# A helical minibinder against CheW

The target is the chemotaxis protein CheW from Thermodesulfobacteriota. CheW proteins couple bacterial chemoreceptors to the kinase CheA.

Target sequence: MSSADIMAMHQYLTFTLGDELFALDIGWVKEILDNTNITRIPRMPDFIRGVINVREKAIPVIDLRLKFGMSGTVFTTNTCIIIAEVRTEGDFILIGLLADSVQEVLELEQDRIDPPPRMGSAVDTRFLIGLGKLNERFVLILDIGRVFSNEELSTARNAGGMATENMETVVSASACP

The binder is a helical miniprotein of 63 residues.

Starting sequence: NRSIKRRLIKFFVRVAGNPDGFDPEEAFELLRELEREARKASGRERRTYEAMARRLRELLEQQ

The two are predicted to dock like this:
């Protein structure tokens, strides 16, 4: 097995939402951005905070706290946007996930991952791959493919498309004195 | 210490996306900073820095 195969099989990015520690398979993560200005898109569900411009692409930004029924993200210097690639209907979209902080990249062996907790979970257990056992704490391991419905992903994609069209329109209008 | 943690996370995310294309000088610099921070830390914080340093050394050995 190559180094790339080994890293992708067992590596997780850990991050916080409130007092809870979450993890995401690093293979789905494309990059980590510091907090930046988010452009609101009208008439979107609350958990779609808006879009950001990344290398001329408008990427929808999802407030995971709102998606999980928590109070919305309060931006601080620790706030990060995790750019992830998510499968939808035989295609992929890039989405930004708001996190209160990113903590580390760690390896977690399969024997350290229990099935999702039955009770007491901070989030709907359908969204979880499992419960990771760290030395003195637990981590909720998200299955990013299960967090969003196909309808929600379509809505997020539309937010990105609308923002791209608006950017092109604004540039044309600015060029017309 | 937030700076070193965030830099390490961004570095590892880049490596996961392109394992053969990382900058070994960046990895060595991060390792030196981690070892310095580990010597200043104790308890859980020290163990965290040492674990990250081991991960970097493993990556460098595979290059």
């Amino acid at each position: 097995m190559s180094s790339a195969d080994i890293m992708a099989m067992h590596q997780y990015l850990t991050f916080t939402l409130g007092d809870e520690l979450f993890a995401l398979d690093i293979g789905w993560v494309k990059e980590i951005l510091d907090n930046t200005n988010i452009t609101r898109i009208p008439r979107m569900p609350d958990f779609i905070r808006g879009v950001i411009n990344v290398r001329e692409k408008a990427i929808p930004v999802i407030d995971l706290r709102l998606k999980f029924g928590m109070s919305g993200t309060v931006f601080t210097t620790n706030t990060c946007i995790i750019i992830a690639e998510v499968r939808t209907e035989g295609d992929f979209i890039l989405i930004g996930l708001l996190a209160d902080s990113v903590q580390e990249v760690l390896e977690l062996e399969q024997d350290r991952i229990d099935p999702p907790p039955r009770m007491g979970s901070a989030v709907d257990t359908r969204f979880l791959i499992g419960l990771g056992k760290l030395n003195e704490r637990f981590v909720l391991i998200l299955d990013i493919g299960r967090v969003f419905s196909n309808e929600e992903l379509s809505t997020a994609r539309n937010a990105g498309g609308m923002a791209t069209e608006n950017m092109e329109t604004v540039v044309s209008a600015s060029a017309c004195p | 210490n937030r700076s070193i943690k965030r830099r390490l996370i961004k570095f590892f995310v880049r490596v996961a996306g392109n394992p053969d294309g990382f900058d070994p000088e960046e990895a060595f610099e991060l390792l030196r900073e981690l070892e310095r921070e580990a010597r200043k830390a104790s308890g859980r914080e020290r163990r965290t820095y040492e674990a990250m340093a081991r991960r970097l050394r493993e990556l460098l050995e595979q290059q």

The site on the target consists mostly of strands, which contribute Q11, L13, K30 to D34, C80, V102 to E107 and L134. The target's I26 lies in a helix, and its V29, T77 and N78 lie in loops. The binder approaches this surface with helices 1 and 3.

All structures and outcomes here are computed, and none has been confirmed by experiment. Each trial makes one or more substitutions in the template, the best binder design so far, and is compared with it.

## Helix 3 and its polar neighbours

Trial 1, R44S, leaves predicted affinity about the same. The binder's R44, in helix 3, sits near the target's R137, another positive charge, whereas serine makes no steady contact. Removing a like charge is reasonable in principle, but this repulsion appears to cost little. The template keeps R44.

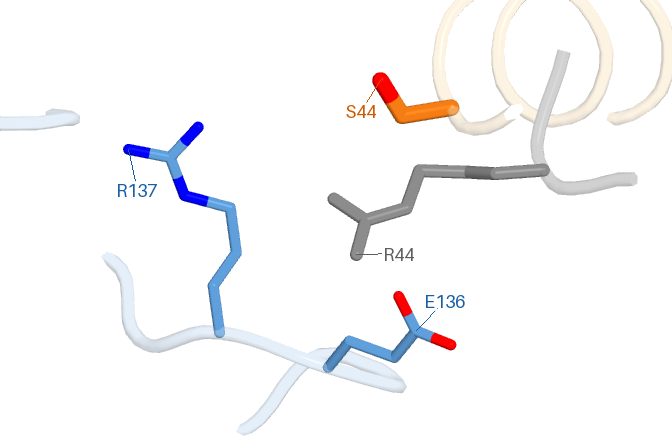
R44S is shown near the target's E136 and R137, with the old side chain gray, the new one orange and target residues blue. The close-ups each come from a single predicted structure, whose polar contacts are dashed; only those that persist from model to model count as bonds in the text.

Trial 2, R55F, gives a poorer predicted binder. The arginine, also in helix 3, forms a hydrogen bond with the target's Q11, and with phenylalanine the binder cannot be placed with confidence. A rigid ring with no hydrogen-bonding groups may be ill suited to this polar spot. R55 stays.

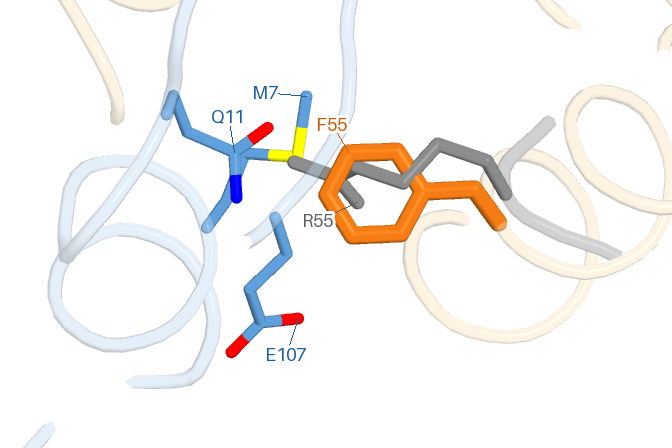
R55F is shown with the target's M7, Q11 and E107.

## The margins of the site and the target's V105

Trial 3, G17A/Q62A, comes out ahead in the prediction. Neither original residue has a steady target contact. Now the binder's A17, in helix 1, rests against the target's K30, and A62, in helix 3, against the target's I6. The binder's Q63 also gains a hydrogen bond to the target's S3, and the like-charge encounter at position 44 disappears. Alanine offers a small packing surface and favors helices, particularly compared with glycine, so either substitution could be responsible. Both enter the template.

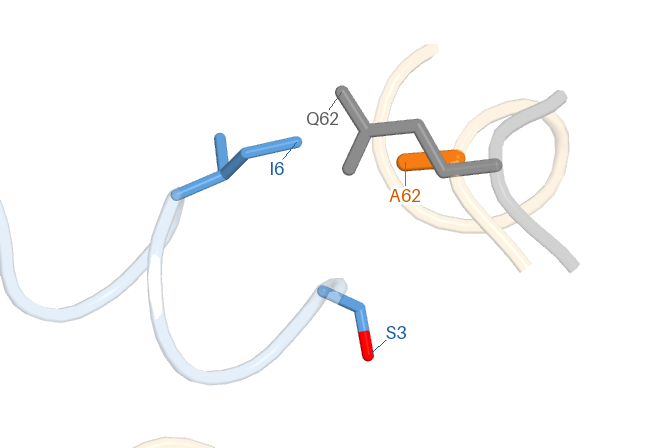
Q62A is shown with the target's S3 and I6.

With F12Y in trial 4, the modelled interface improves. In helix 1, phenylalanine and tyrosine both lie against the target's M7 and V105. Tyrosine preserves the ring and adds a hydroxyl, which could suit a partly exposed position, but the unchanged contacts do not explain the gain. Y12 is carried forward.

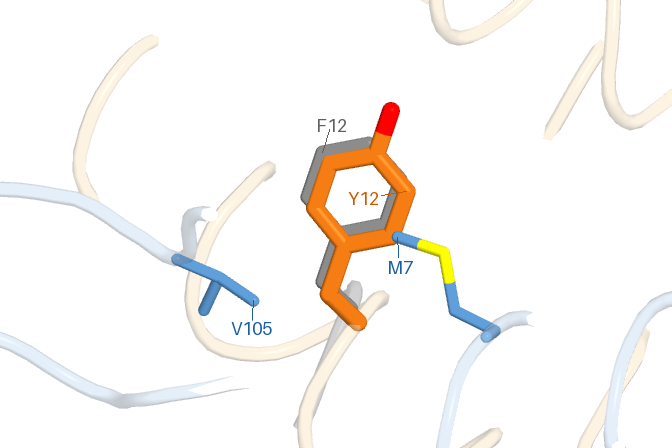
F12Y is shown with the target's M7 and V105.

Trial 5, R47Q, performs much like the template in silico. Neither side chain at this helix 3 position engages the target steadily, so the lost charge has no evident partner to miss. A hydrogen bond appears elsewhere, between the binder's R2 and the target's T77, without a net benefit. R47 is retained.

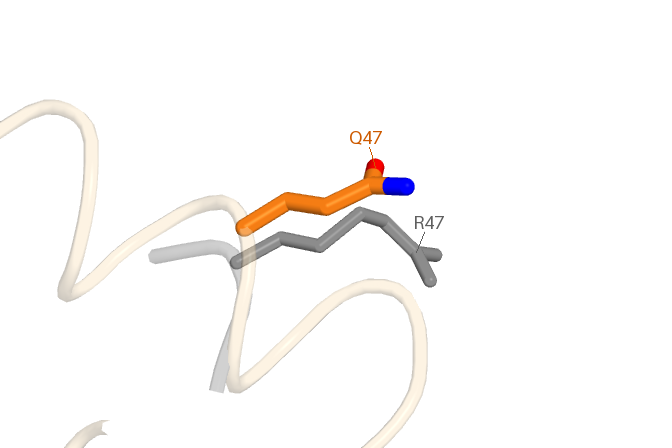
R47Q is shown with no target residue close enough to draw.

For F28R, in trial 6, predicted affinity is essentially unchanged. The position lies in helix 2 and makes no lasting target contact with either residue, which probably explains why such a drastic change in chemistry is tolerated. The binder's P19 gains a contact with the target's A4, but the template stays as it is.

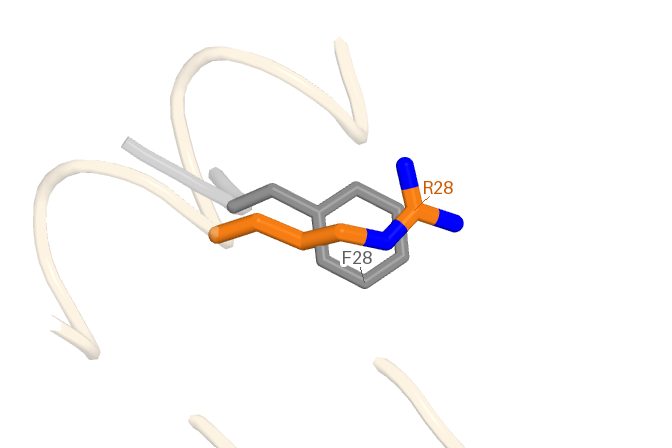
F28R is shown with no target residue within drawing range.

Trial 7, Y12L, comes out level in the prediction. Leucine gives up tyrosine's contact with the target's M7 but keeps the one with V105. This suggests that hydrophobic cover for that valine matters more than an aromatic ring as such. With no gain from leucine, Y12 remains.

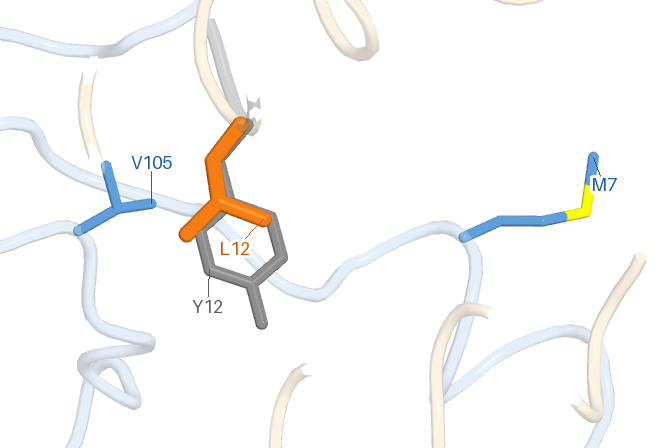
Y12L is shown with the target's M7 and V105.

## Helix 1 against the target's I32 and D34

In trial 8, R6K/K10T, the modelled interface deteriorates sharply. The binder's R6 forms a salt bridge with the target's D34, hydrogen bonds to the backbone of its T77 and N78, and touches its C80. Lysine keeps the salt bridge and the C80 contact but loses the backbone bonds, which arginine's broad guanidinium group is better shaped to make.

One turn along, the binder's K10 lies against the target's I32 and also pairs with D34; the shorter threonine only grazes I32. Contacts rearrange further along the helix too, with the binder's V13 leaving the target's I32 and A17 leaving its K30. The loss cannot be assigned to either substitution alone, and neither is kept.

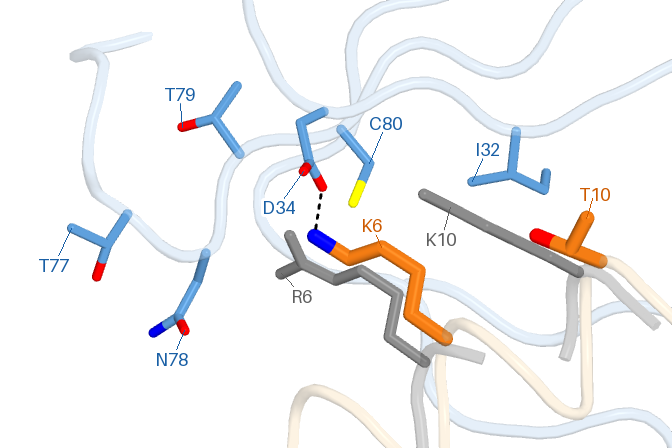
R6K/K10T is shown with the target's I32, D34, T77, N78 and C80.

Trial 9, V13Y, yields a far poorer predicted binder. The binder's V13 nestles among the target's I26, V29, E31 and I32, and the tyrosine variant has no reliable docked arrangement. The likely reason is size: a space that suits a compact valine may have no room for a ring. The template keeps V13.

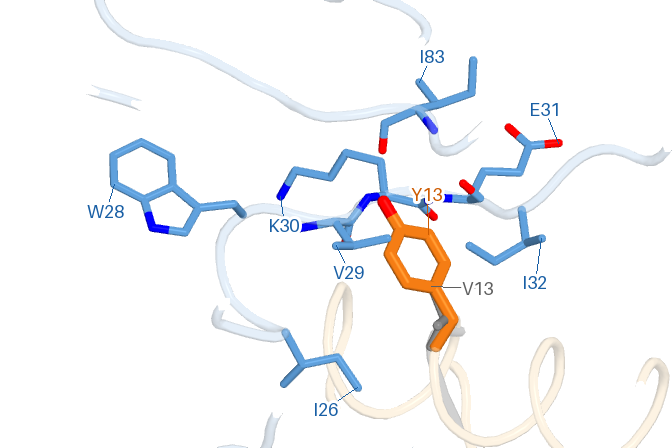
V13Y, laid onto the earlier design's pose, is shown with the target's I26, V29, E31 and I32.

Trial 10, K10E, makes no appreciable difference to predicted affinity. Glutamate loses lysine's salt bridge to the target's D34 and scarcely reaches its I32. Reversing a charge beside an aspartate would ordinarily be costly, but the binder's R2 now pairs with D34 and its I9 gains contact with the target's V105, which may compensate. The salt bridge from position 10 thus seems replaceable, although K10 stays.

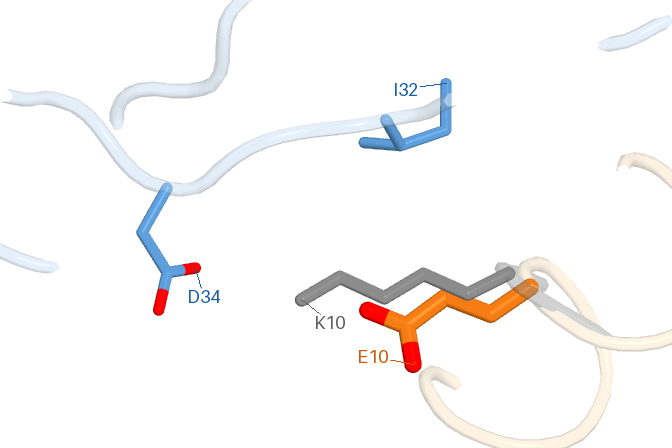
K10E is shown with the target's I32 and D34.

S3R/R6Y, in trial 11, roughly matches the template in silico. The binder's position 3, in a loop, has no steady target contact with either residue. At position 6, tyrosine trades arginine's salt bridge and backbone hydrogen bonds for packing against the target's I32, D34, C80 and V102, with a hydrogen bond to D34. These look like comparable ways to occupy the site, though S3R could mask a difference. Neither substitution is adopted.

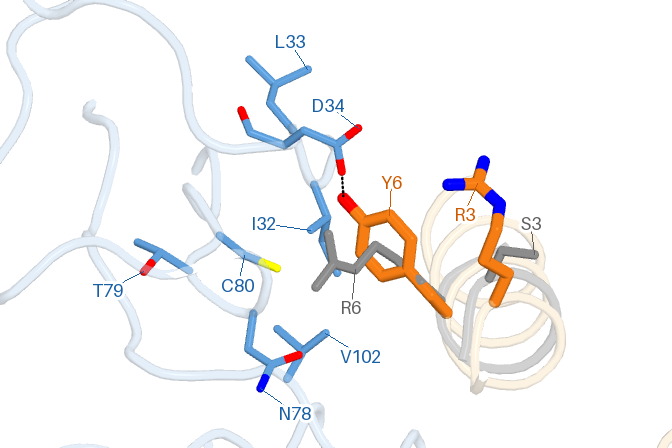
R6Y, from S3R/R6Y, is shown with the target's I32, D34, N78, C80 and V102.

## Along the length of helix 1

Trial 12, F11I, outperforms the template in silico. Neither residue at position 11 touches the target steadily, yet the binder shifts on the site. Its I9 moves from the target's V102 and Q103 toward V105. Its Y12 gains a hydrogen bond to the target's Q11 and packs against the target's I26, which the binder's A16 no longer touches. The effect is presumably indirect, perhaps through altered packing within the binder that changes how helix 1 is presented. I11 joins the template.

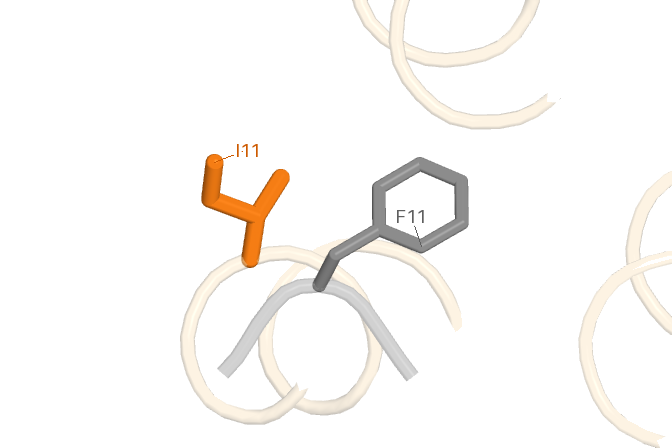
F11I is shown with no target residue near enough to draw.

With R6Y/V15I in trial 13, predicted affinity is higher. Tyrosine again replaces arginine's salt bridge to the target's D34 and its bonds to the backbone around N78. The ring covers the target's nonpolar I32, C80 and V102, while a hydrogen bond keeps D34 engaged. Position 15 has no steady target contact as valine or isoleucine. Because R6Y brought no gain in trial 11, the benefit may come from V15I, from the shifted template or from the absence of S3R. Both substitutions are carried forward.

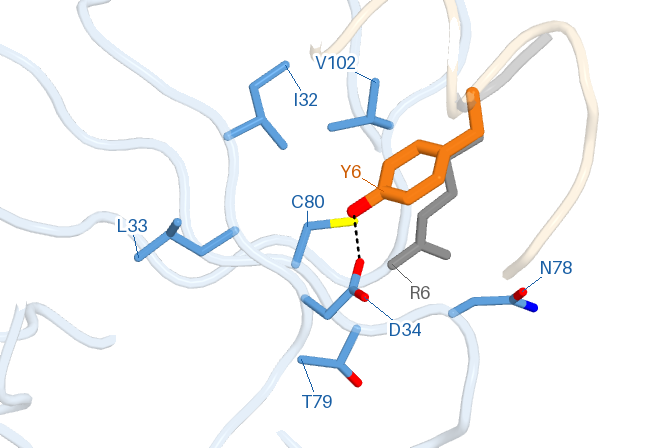
R6Y is shown with the target's I32, D34, N78, C80 and V102.

Trial 14, A17V, falls far behind in the prediction. Valine still touches the target's K30, but the binder shifts. Its K10 loses the salt bridge to the target's D34, and its Y12 loses contact with the target's Q11 and I26. The branched side chain, bulkier and less favorable in a helix, seems to unseat these neighbours. A17 remains.

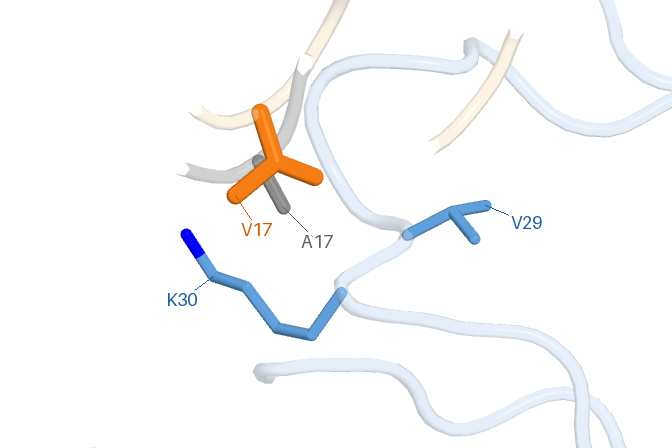
A17V is shown with the target's V29 and K30.

In trial 15, Y6F/A17N, predicted affinity is much lower. Phenylalanine preserves the packing on the target's I32, C80 and V102 but cannot hydrogen bond to its D34. Asparagine leaves the target's K30 to touch G27 and bond to the backbone of I26 and V29, while the binder's V13 loses the target's E31. The missing hydroxyl, the larger residue at 17, or both may be at fault, and the new hydrogen bonds evidently do not compensate. The template is unchanged.

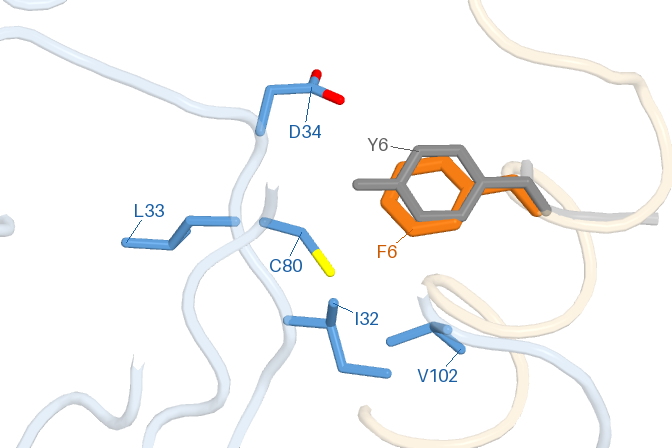
Y6F is shown with the target's I32, D34, C80 and V102.

## Helices 3 and 1 on the target's strands

Trial 16, T48S, gives a better predicted binder. In helix 3, threonine hydrogen bonds to the target's E104 and to the backbone of its V105, and also packs against that valine. Serine keeps only the backbone bond. The loss of contacts does not itself explain the gain, though dropping a methyl group may let the hydroxyl approach the strand with less strain. S48 enters the template.

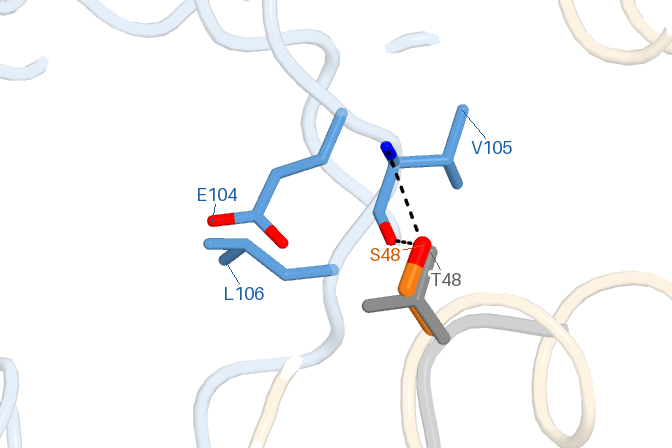
T48S is shown with the target's E104, V105 and L106.

Trial 17, V13R/R55E, underperforms by a wide margin in silico. Arginine at 13 hydrogen bonds to the backbone of the target's I26 and V29 and still packs against both, but loses valine's contacts with E31 and I32. The binder's Y12 also loses the target's V105. Position 55 only brushes the target's Q11 before and after. Crowding at 13 would agree with the V13Y result, although the charge reversal at 55 may contribute. Both substitutions are discarded.

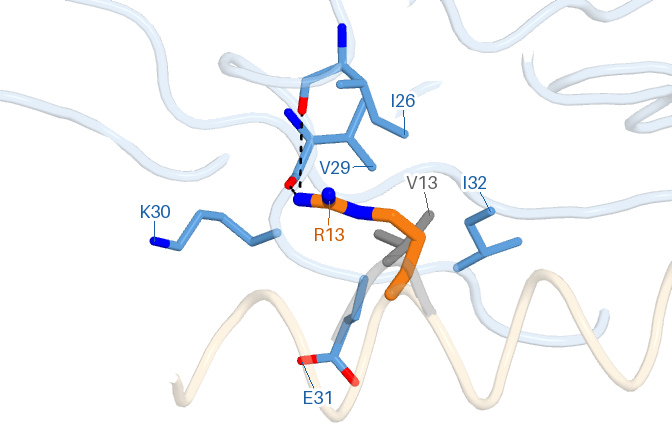
V13R is shown with the target's I26, V29, E31 and I32.

With Y12R in trial 18, the modelled interface deteriorates markedly. Arginine touches the target's V105 and bonds to its backbone, but gives up tyrosine's contacts with Q11 and I26. The binder's I9 also loses the target's V105, and its R44 loses a salt bridge to the target's E104. A new salt bridge from the binder's R55 to the target's E107 does not make up the difference. Since phenylalanine, tyrosine and leucine are all accommodated, this position appears to want a largely hydrophobic side chain. Y12 stays.

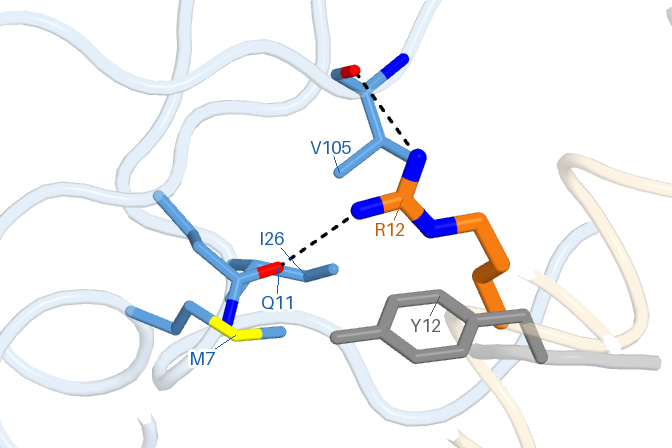
Y12R is shown with the target's M7, Q11, I26 and V105.

Trial 19, K10W, is a far poorer predicted binder. Lysine lays its flexible chain against the target's I32 and pairs with its D34, whereas the tryptophan variant has no dependable placement. Because glutamate was tolerated here, the bulky ring is a likelier cause than the lost positive charge. K10 is retained.

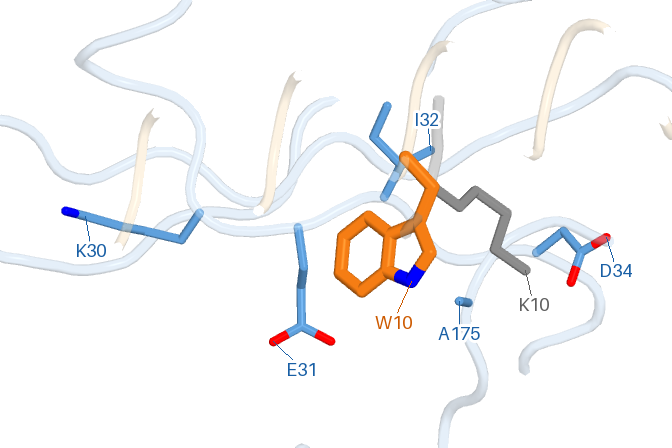
K10W is shown with the target's K30, E31, I32 and D34.

## The assembled interface

The best design is the template from trial 16, carrying R6Y/F11I/F12Y/V15I/G17A/T48S/Q62A. It comes out far ahead of the starting design in the prediction, and its interface is modelled with confidence.

Final sequence: NRSIKYRLIKIYVRIAANPDGFDPEEAFELLRELEREARKASGRERRSYEAMARRLRELLEAQ

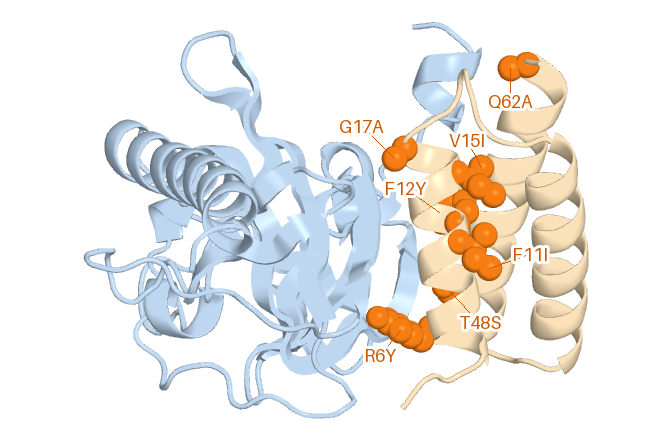
The final complex is shown with the target pale blue, the binder pale orange and side chains that differ from the start as orange spheres.

The predictions favor a helix 1 that presents closely fitted, mostly nonpolar side chains. At binder position 6, tyrosine covers the target's I32, C80 and V102 and bonds to D34, with arginine a workable alternative. The binder's I9 lies over the target's V102, E104 and V105. Position 12 favors tyrosine or leucine against the target's V105, position 13 a compact valine among its I26, V29, E31 and I32, and position 17 a small alanine beside its K30. Position 10 accepts flexible lysine or glutamate. Isoleucine at 11 helps without touching the target.

Helix 3 supplies mainly polar contacts. Serine is preferred to threonine at 48, where it bonds to the backbone of the target's V105. In the final model, the binder's R44 and R54 pair with the target's E104 and E107 respectively, and its M52 adds packing on the target's V105.

The predictions argue against large rings at binder positions 10 and 13, phenylalanine at 55 and arginine at 12. They also discourage going beyond alanine's size at 17 or valine's at 13, even when the larger residue offers new hydrogen bonds.